# Reshaping a nanobody against ClpS

The nanobody covers a patch of the Bacteroidota Clp protease adaptor ClpS where a polar, acidic loop leads into a helix, with a second helix alongside. The helices expose both hydrophobic and acidic side chains.

Target sequence: MIFYNSIKDYENPKRQYEEEVLVLEDTDDVYKLIVHNDDVHTFDYVIDSLVEICKHTLEQAEQCTILIHYKGKCTVKTGSMELLKPMHEKLISRELTSEIV

Starting nanobody: EVQLVESGGGVVQPGGSLRLSCAASGFTVGAHTMSWVRQAPGKGPEWVSWIFPVLGTTFYADSVKGRFTISRDNSKNTLYLQMNSLRPEDTALYYCARDVSISGRRPLNYSSQGTLVTVSS

Here is the predicted structure of the unmutated complex.
């Protein structure tokens, strides 16, 4: 359901109302945490890492790990840099190949 | 102690079928990614199939798709490989393994003694 406030402003025969555009900030802080395929780690290791670090369910982690194998990478989380940076650092400490884009 | 014991190998004519078994102890087969690997004479190991624990999704190398079927029986803690329409190039020592590398290129976990499959006329 879409919600609009009416317009300010100046040329309206003035009563006080304000127009607000409520959607302006939705696109500013959405980043993607991506995990890439590698030749070192096993499926179970990656699955466990996604559950523990990115808080996936087992089903989500299994699906992502399948995508990592077939497509070479998977977006494992989206959100603000504040959310993703600690996850990224933990994935790196497990020697997994991750990036934030 | 984790153990994997393969059986069911043998000599078969081209076009024939074999069913390999892998009896596991020391862990629950249904809780892990399980795989079959083969090594033909003079070649490196090849991942032929694997099965995931949660969704039971299965994967096959292109060389065996449509001919081989991986399955498991959790009540017997046993992994299977049904091999149909066998070809001489399927001749190899077959192993089961717990887990598989995420690239699919190299077994990194437990290896067993294997069971020999020979396809010849």
């Amino acid at each position: 359901m879409i919600f609009y406030n009416s317009i300010k402003d100046y040329e309206n025969p003035k009563r006080q109302y304000e127009e607000e555009v409520l959607v302006l900030e939705d696109t500013d802080d959405v980043y993607k945490l991506i995990v890439h395929n590698d030749d070192v780690h096993t499926f179970d290791y990656v699955i466990d890492s996604l559950v523990e670090i990115c808080k996936h369910t087992l089903e989500q982690a299994e699906q992502c790990t399948i995508l990592i194998h077939y497509k070479g990478k998977c977006t494992v989380k989206t959100g603000s840099m504040e959310l993703l940076k600690p996850m990224h650092e933990k994935l790196i400490s497990r020697e997994l190949t991750s990036e934030i884009v | 102690e984790v153990q994997l014991v393969e059986s069911g190998g043998g000599v078969v004519q081209p076009g024939g079928s074999l069913r390999l078994s892998c009896a596991a102890s020391g862990f629950t087969v249904g809780a892990h990614t399980m795989s079959w690997v083969r090594q033909a004479p003079g070649k490196g190991p090849e991942w032929v199939s694997w099965i995931f624990p949660v969704l039971g999704t299965t994967f096959y190398a292109d060389s065996v798709k449509g001919r081989f079927t991986i399955s498991r029986d959790n009540s017997k803690n046993t992994l299977y490989l049904q091999m149909n329409s066998l070809r001489p190039e399927d001749t190899a020592l077959y192993y089961c393994a717990r887990d598989v590398s995420i690239s699919g290129r190299r077994p990194l976990n437990y290896s067993s003694q294997g069971t020999l499959v020979t396809v010849s006329s």

All structures and outcomes here are computed, and none has been checked at the bench. Numbering runs sequentially along each chain rather than following an antibody scheme, and CDR1 to CDR3 are the nanobody's binding loops. Each mutant carries replacements in the binder and is compared with the working design, the best so far.

## T57D/S101M

What happens with aspartate in CDR2 and methionine in CDR3?

Prediction: T57D/S101M is expected to hurt and is dropped. Binder Thr57 rests against target Ile66, while binder Ser101 only brushes target His41, Thr42 and Phe43. The mutant cannot be placed reliably, and neither replacement can be blamed alone.

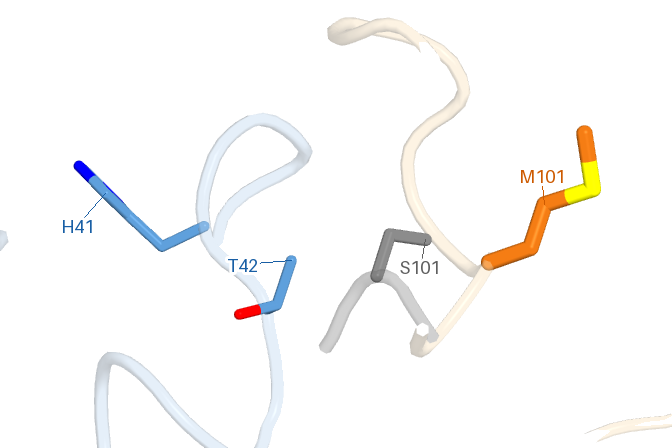
S101M laid onto the earlier pose, with the old side chain gray, the new one orange, and target His41 and Thr42 blue. In every panel, a dashed line is a polar contact in that particular model; some don't hold up in repeat predictions, and the text doesn't count them.

## D99Y

Can tyrosine replace the aspartate at the start of CDR3?

Prediction: D99Y is less likely to bind, by the model, so aspartate stays. Binder Asp99 hydrogen-bonds to target Thr42 and the backbone of Phe43 and Asp44, where a helix begins. Backbone NH groups exposed at a helix's start suit a small carboxylate. Tyrosine probably cannot supply this cap, and no dependable pose emerges.

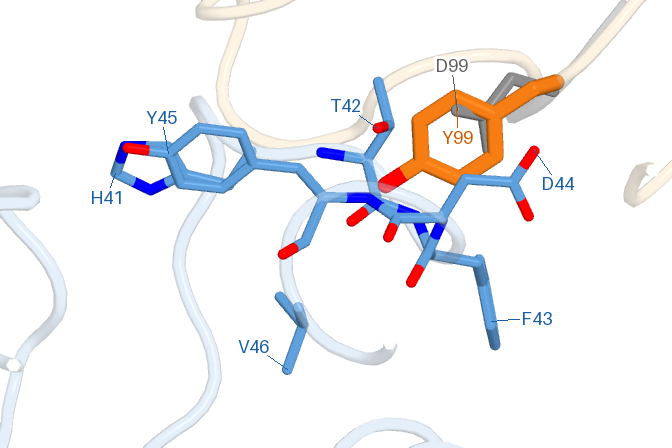
D99Y laid onto the earlier pose beside target His41 through Val46.

## S101P/R105K

How does CDR3 fare with a proline and a lysine?

Prediction: S101P/R105K is expected to help and becomes the working design. Binder Pro101 grazes the same residues as serine did. Binder Lys105 lacks arginine's salt bridge to target Asp39, and binder Leu108 loses its packing against target Thr42. These contacts do not explain the gain. Proline may stiffen the loop usefully, but its effect is not isolated.

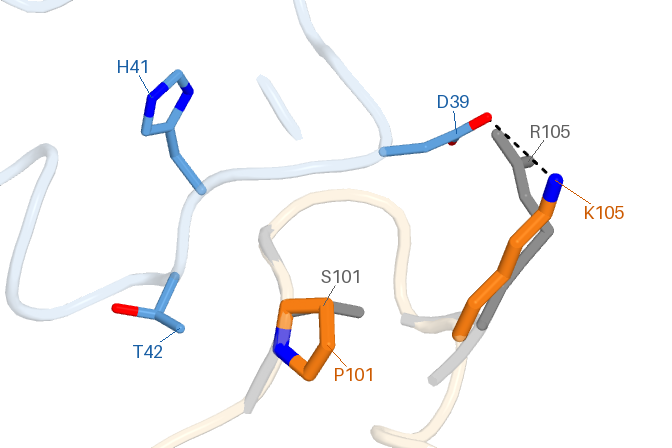
S101P/R105K with target Asp39, His41 and Thr42.

## D99K

Binder Asp99 lies close to the like-charged target Asp44, so what does reversing its charge do?

Prediction: D99K is expected to be a much weaker binder and is discarded. Its placement is uncertain. Aspartate's hydrogen bonds at the start of the helix appear to be worth more than any relief from repulsion.

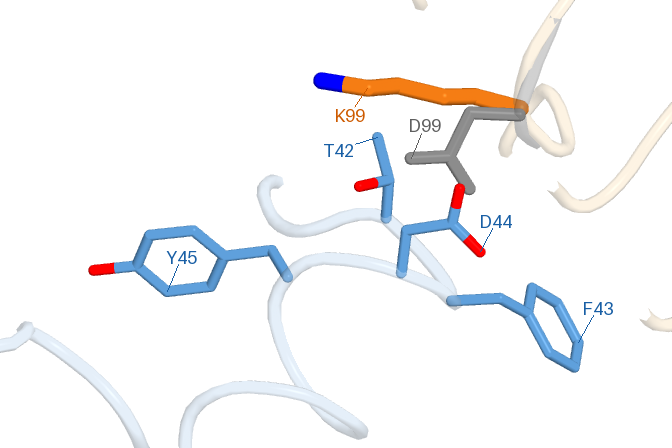
D99K overlaid on the earlier pose near target Thr42 through Tyr45.

## K105Y

Does an aromatic ring suit this peripheral CDR3 position?

Prediction: By the model, K105Y makes binding less likely, so lysine remains. Both side chains scarcely reach target Asp39, and binder Ile102 gains contact with target Asn37. The contacts offer no clear cause, though losing a positive charge near an acidic loop may matter.

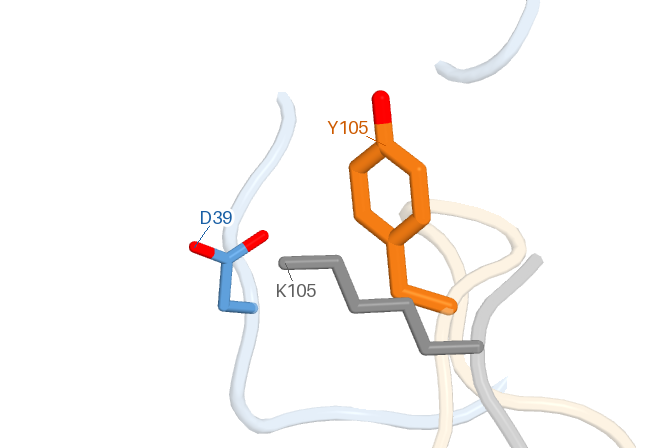
K105Y near target Asp39, with the old binder laid onto the new pose.

## W50L/D99H

What follows from leucine at the edge of CDR2 and histidine in CDR3?

Prediction: W50L/D99H is expected to hurt greatly and is set aside. It removes both the binder's Trp50 ring, which lies against target Phe43 and His69, and its helix-capping carboxylate. No trustworthy pose results, and the two losses cannot be separated.

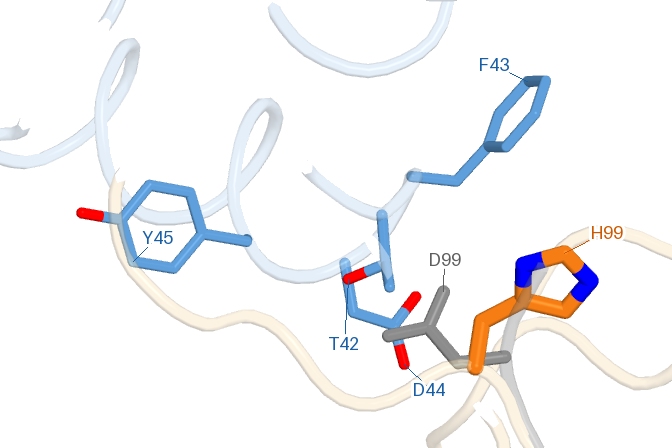
D99H superimposed on the earlier pose, with target Thr42 through Tyr45.

## I102V

What if the isoleucine in CDR3 is shortened by one carbon?

Prediction: I102V is expected to be a weaker binder and is not kept. Binder Ile102 nestles among target Asp38, His41, Phe43, Val46, Thr65 and Ile68. Valine keeps its backbone hydrogen bonds to target His41 and His69, but packs only against His41, Thr42 and Phe43, suggesting that it falls short in this pocket. Binder Ser103 also loses its hydrogen bond to target Asp39.

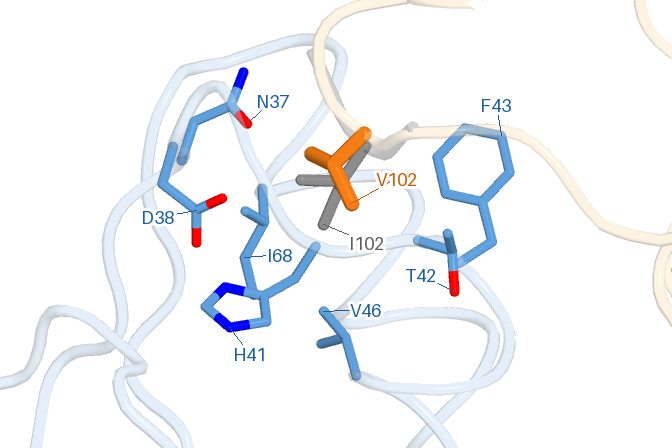
I102V among target His41, Phe43, Val46 and Ile68.

## I102Q

Can the same pocket take a polar glutamine?

Prediction: I102Q is about as likely to bind, by the model, and the working design keeps isoleucine. Binder Gln102 gives up packing against target Val46, Thr65 and Ile68, but adds hydrogen bonds to target Asp38 and the His41 backbone. Polar bonds at the rim plausibly offset the lost hydrophobic contact.

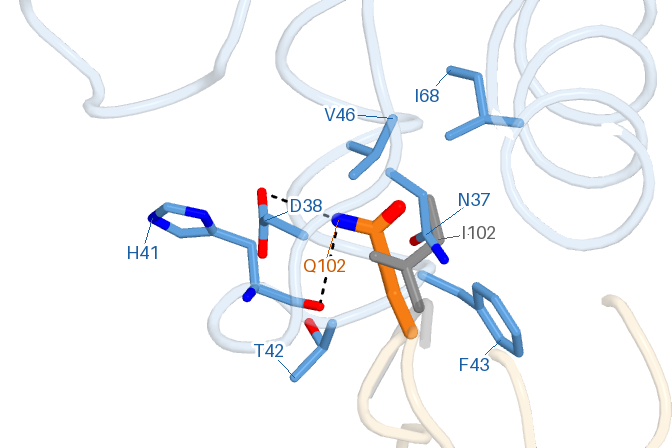
I102Q with target Asp38, His41, Phe43 and their neighbours.

## D99T/P101Y

How do threonine and tyrosine perform together in CDR3?

Prediction: D99T/P101Y is far less likely to bind, by the model, and is dropped. It has no reliable pose. Threonine may be a poor substitute for the binder's carboxylate at the target helix, and tyrosine may crowd a spot that proline only skims. Either or both could be responsible.

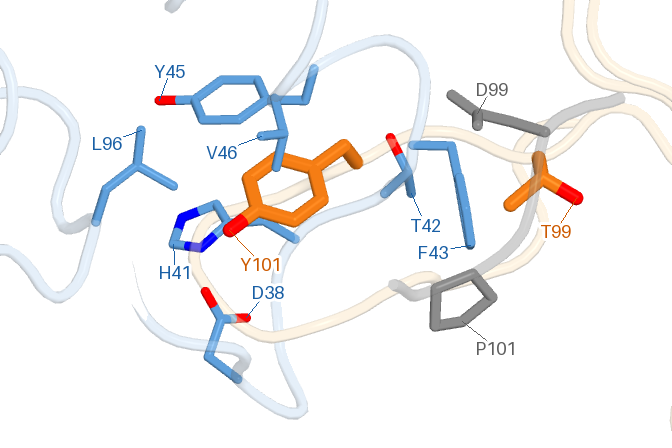
D99T/P101Y laid onto the earlier pose, with target residues including His41, Thr42 and Phe43.

## I102L

Does moving the side chain's branch point matter in the pocket?

Prediction: I102L is expected to be a stronger binder and is carried forward. Binder Leu102 retains the backbone hydrogen bonds and the packing against target Phe43, Val46 and Ile68, while trading packing on Asp38, His41 and Thr65 for Asn37. Elsewhere, binder Trp50 reaches target Tyr70 and binder Phe52 reaches target Ile47, although other contacts lapse. Since the isomers are equal in size, shape is the likely cause.

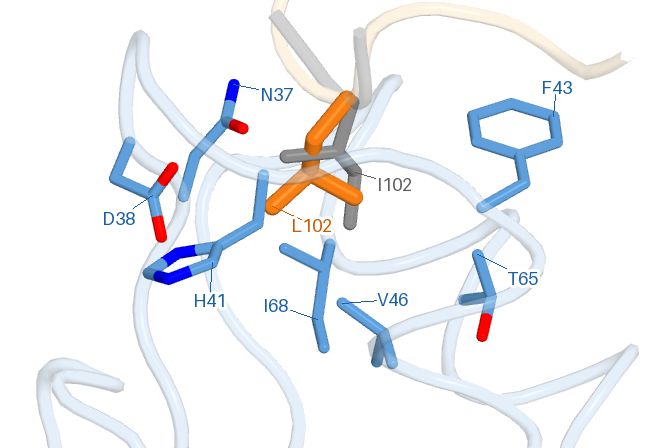
I102L surrounded by target Asn37, Phe43, Val46 and Ile68.

## L102R

With target Asp38 at the pocket's rim, how does arginine do?

Prediction: L102R is expected to hurt, so leucine stays. Binder Arg102 forms a salt bridge with target Asp38 and a hydrogen bond with Asn37. However, it loses packing against target Val46 and Ile68, along with the bonds made by leucine's backbone. The new polar contacts apparently do not repay those losses.

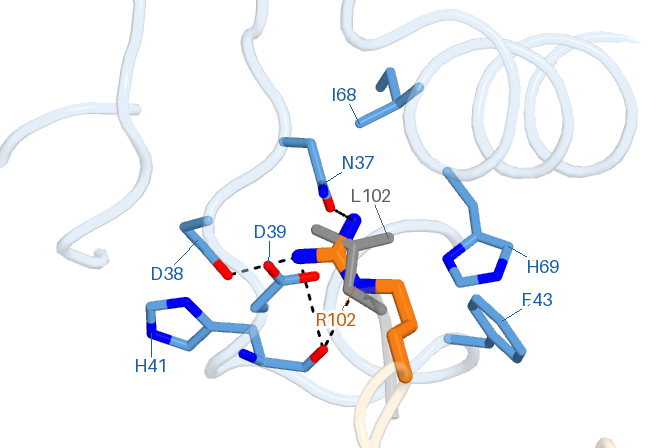
L102R beside target Asn37, Asp38, His41 and Phe43.

## H32K/S103Y

What comes of lysine in CDR1 paired with tyrosine in CDR3?

Prediction: H32K/S103Y lowers the modelled likelihood of binding and is discarded. Binder residue 32 hardly meets target Asp44 in either form. Binder Tyr103 lies against target Asn37 and Asp39 but lacks serine's hydrogen bond to Asp39. That loss may contribute, though the pairing leaves the cause open.

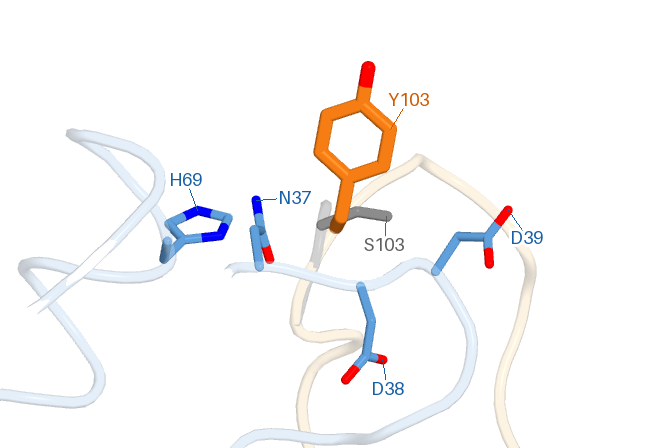
S103Y with target Asn37, Asp38, Asp39 and His69.

## D99F

Could a purely hydrophobic ring serve at the start of CDR3?

Prediction: A much weaker binder is expected from D99F, and aspartate is retained. The mutant has no convincing placement. Phenylalanine's side chain cannot hydrogen-bond to target Thr42 or the adjoining backbone, which fits the idea that this site needs a cap.

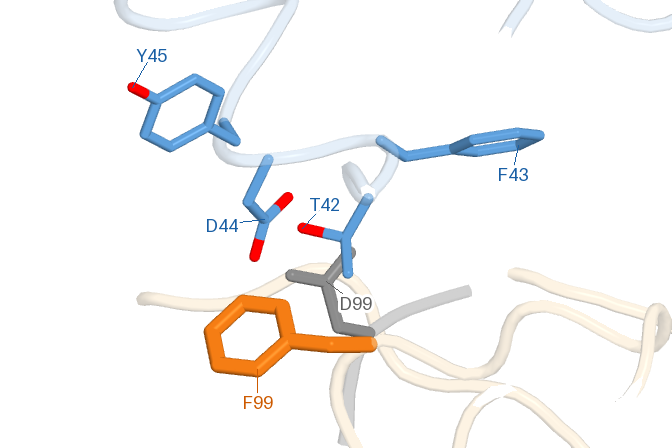
D99F overlaid on the earlier pose next to target Thr42 through Tyr45.

## F52S

What happens when a CDR2 ring gives way to a small hydroxyl?

Prediction: F52S is expected to make little difference, and phenylalanine stays. Binder Phe52 contacts target Phe43, Ile47, Glu62 and Ile66, whereas serine hydrogen-bonds to Glu62. That bond may compensate, together with new packing of binder Pro53 against target Ile47 and binder Thr33 against target Phe43.

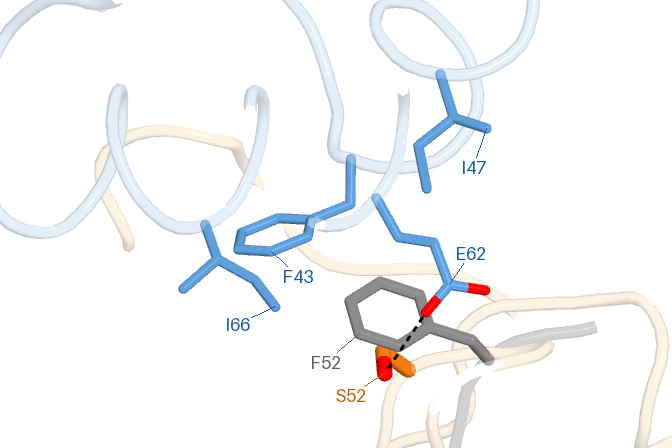
F52S facing target Phe43, Ile47, Glu62 and Ile66.

## W50F/L102F

Does phenylalanine suit both the CDR2 edge and the pocket?

Prediction: W50F/L102F is less likely to bind, by the model, and is not adopted. Binder Phe50 keeps contact with target Phe43 and Tyr70 but loses Ile66. Binder Phe102 adds target Thr42 and Thr65, while binder Ser103 loses its hydrogen bond to target Asp39. Broader contact in the pocket does not ensure a better design, though neither replacement is tested alone.

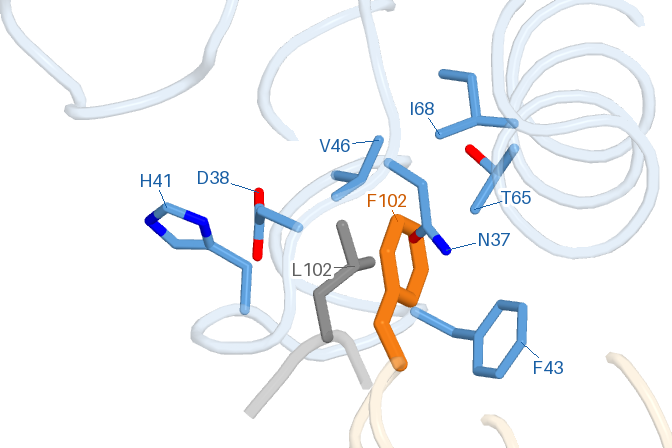
L102F among target Asn37, Phe43, Val46, Thr65 and Ile68.

## T33Q

How does a longer polar side chain fare in CDR1?

Prediction: T33Q is expected to hurt badly, so threonine remains. Binder Thr33 hydrogen-bonds to target Asp44 through both side chain and backbone. Glutamine keeps only the backbone bond and leans on target Phe43. The pose shifts, and binder Phe52 loses target Ile47. Threonine's short reach seems well matched to the aspartate.

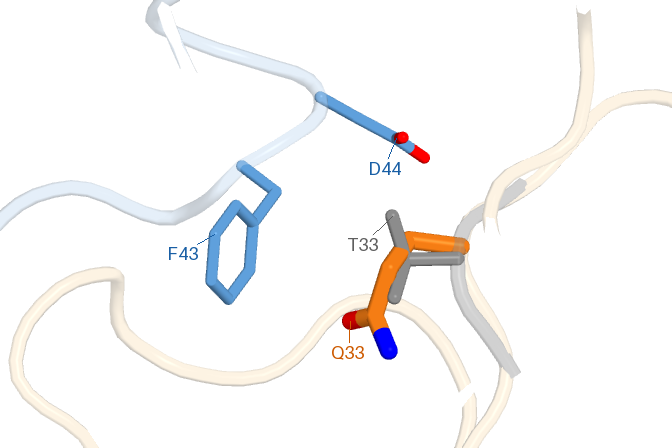
T33Q near target Phe43 and Asp44, with the old binder laid onto the new pose.

## P53A

What does exchanging the CDR2 proline for alanine do?

Prediction: P53A is more likely to bind, by the model, and joins the working design. Both residues make only glancing contact with target Asp44 and Glu62, so the contacts do not account for the gain. Alanine may let the loop settle more comfortably.

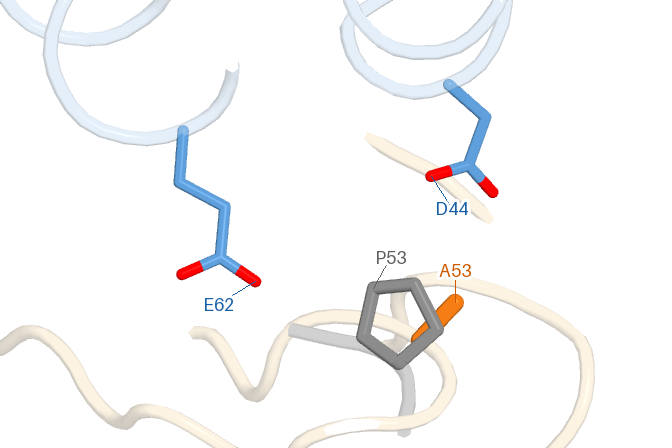
P53A with target Asp44 and Glu62.

## P101S/L102M

What if serine returns to CDR3 while methionine enters the pocket?

Prediction: P101S/L102M is expected to be a far weaker binder and is dropped. Binder Met102 keeps leucine's contacts and adds packing against target His41, Thr42, Thr65 and His69, while binder Ser101 stays marginal. Binder Trp50 loses target Tyr70, and binder Thr57 loses its hydrogen bond to target Glu62. Added flexibility from either replacement could be costly.

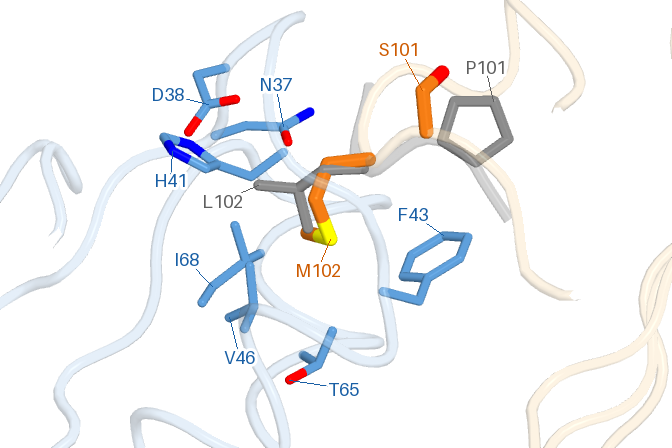
P101S/L102M near target His41, Phe43, Val46 and Ile68.

## F52R

Is arginine a match for the CDR2 position facing target Glu62?

Prediction: By the model, F52R is much less likely to bind, and it is rejected. No pose is dependable enough to show a salt bridge. Because serine is tolerated here, losing the ring is an unlikely explanation by itself. A long, charged side chain probably fits poorly beside target Phe43, Ile47 and Ile66.

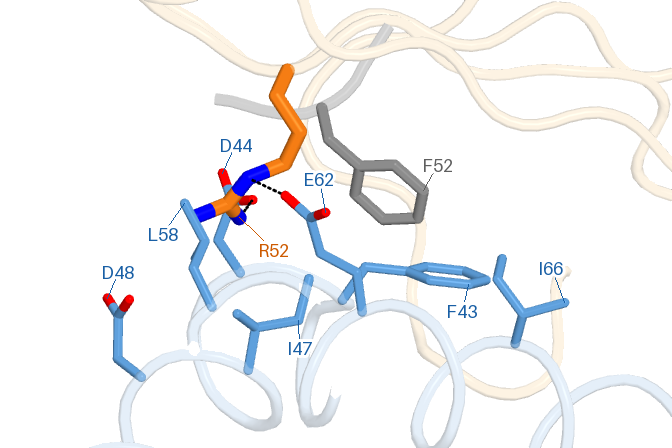
F52R laid onto the earlier pose among target Phe43, Ile47, Glu62 and Ile66.

## P53A/S101P/I102L/R105K

The best design overall carries these four replacements. It is far more likely to bind than the starting nanobody, by the model, and its interface is predicted with confidence.

Final sequence: EVQLVESGGGVVQPGGSLRLSCAASGFTVGAHTMSWVRQAPGKGPEWVSWIFAVLGTTFYADSVKGRFTISRDNSKNTLYLQMNSLRPEDTALYYCARDVPLSGKRPLNYSSQGTLVTVSS

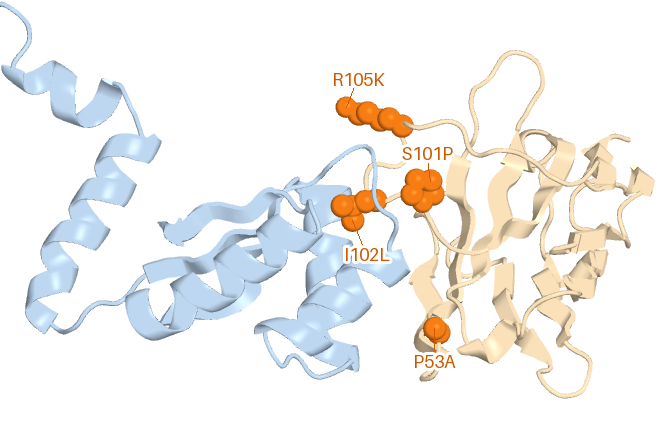
The final complex, with the target pale blue, the binder pale orange and the P53A/S101P/I102L/R105K side chains as orange spheres.

The predictions favor short polar side chains where the target helix begins: binder Asp99 to cap it, and binder Thr33 to bond with target Asp44. Along CDR3, binder Val100, Leu102 and Ser103 pair backbone to backbone with target Phe43, His41 and Asp38. Leucine is the preferred occupant of the pocket lined by target Phe43, Val46 and Ile68, ahead of isoleucine and glutamine.

Binder Trp50, Phe52 and Phe59 cover the hydrophobic surface around target Phe43, Ile66 and Tyr70, although serine does about as well at binder position 52. The predictions also favor binder Ala53 and the Pro101/Lys105 pair, despite their scant contact.

In the binder, the predictions argue against replacing Asp99, lengthening Thr33 to glutamine, shrinking residue 102 to valine or placing tyrosine at 105. They also disfavor arginine at 52 or 102, even with acidic target residues close by.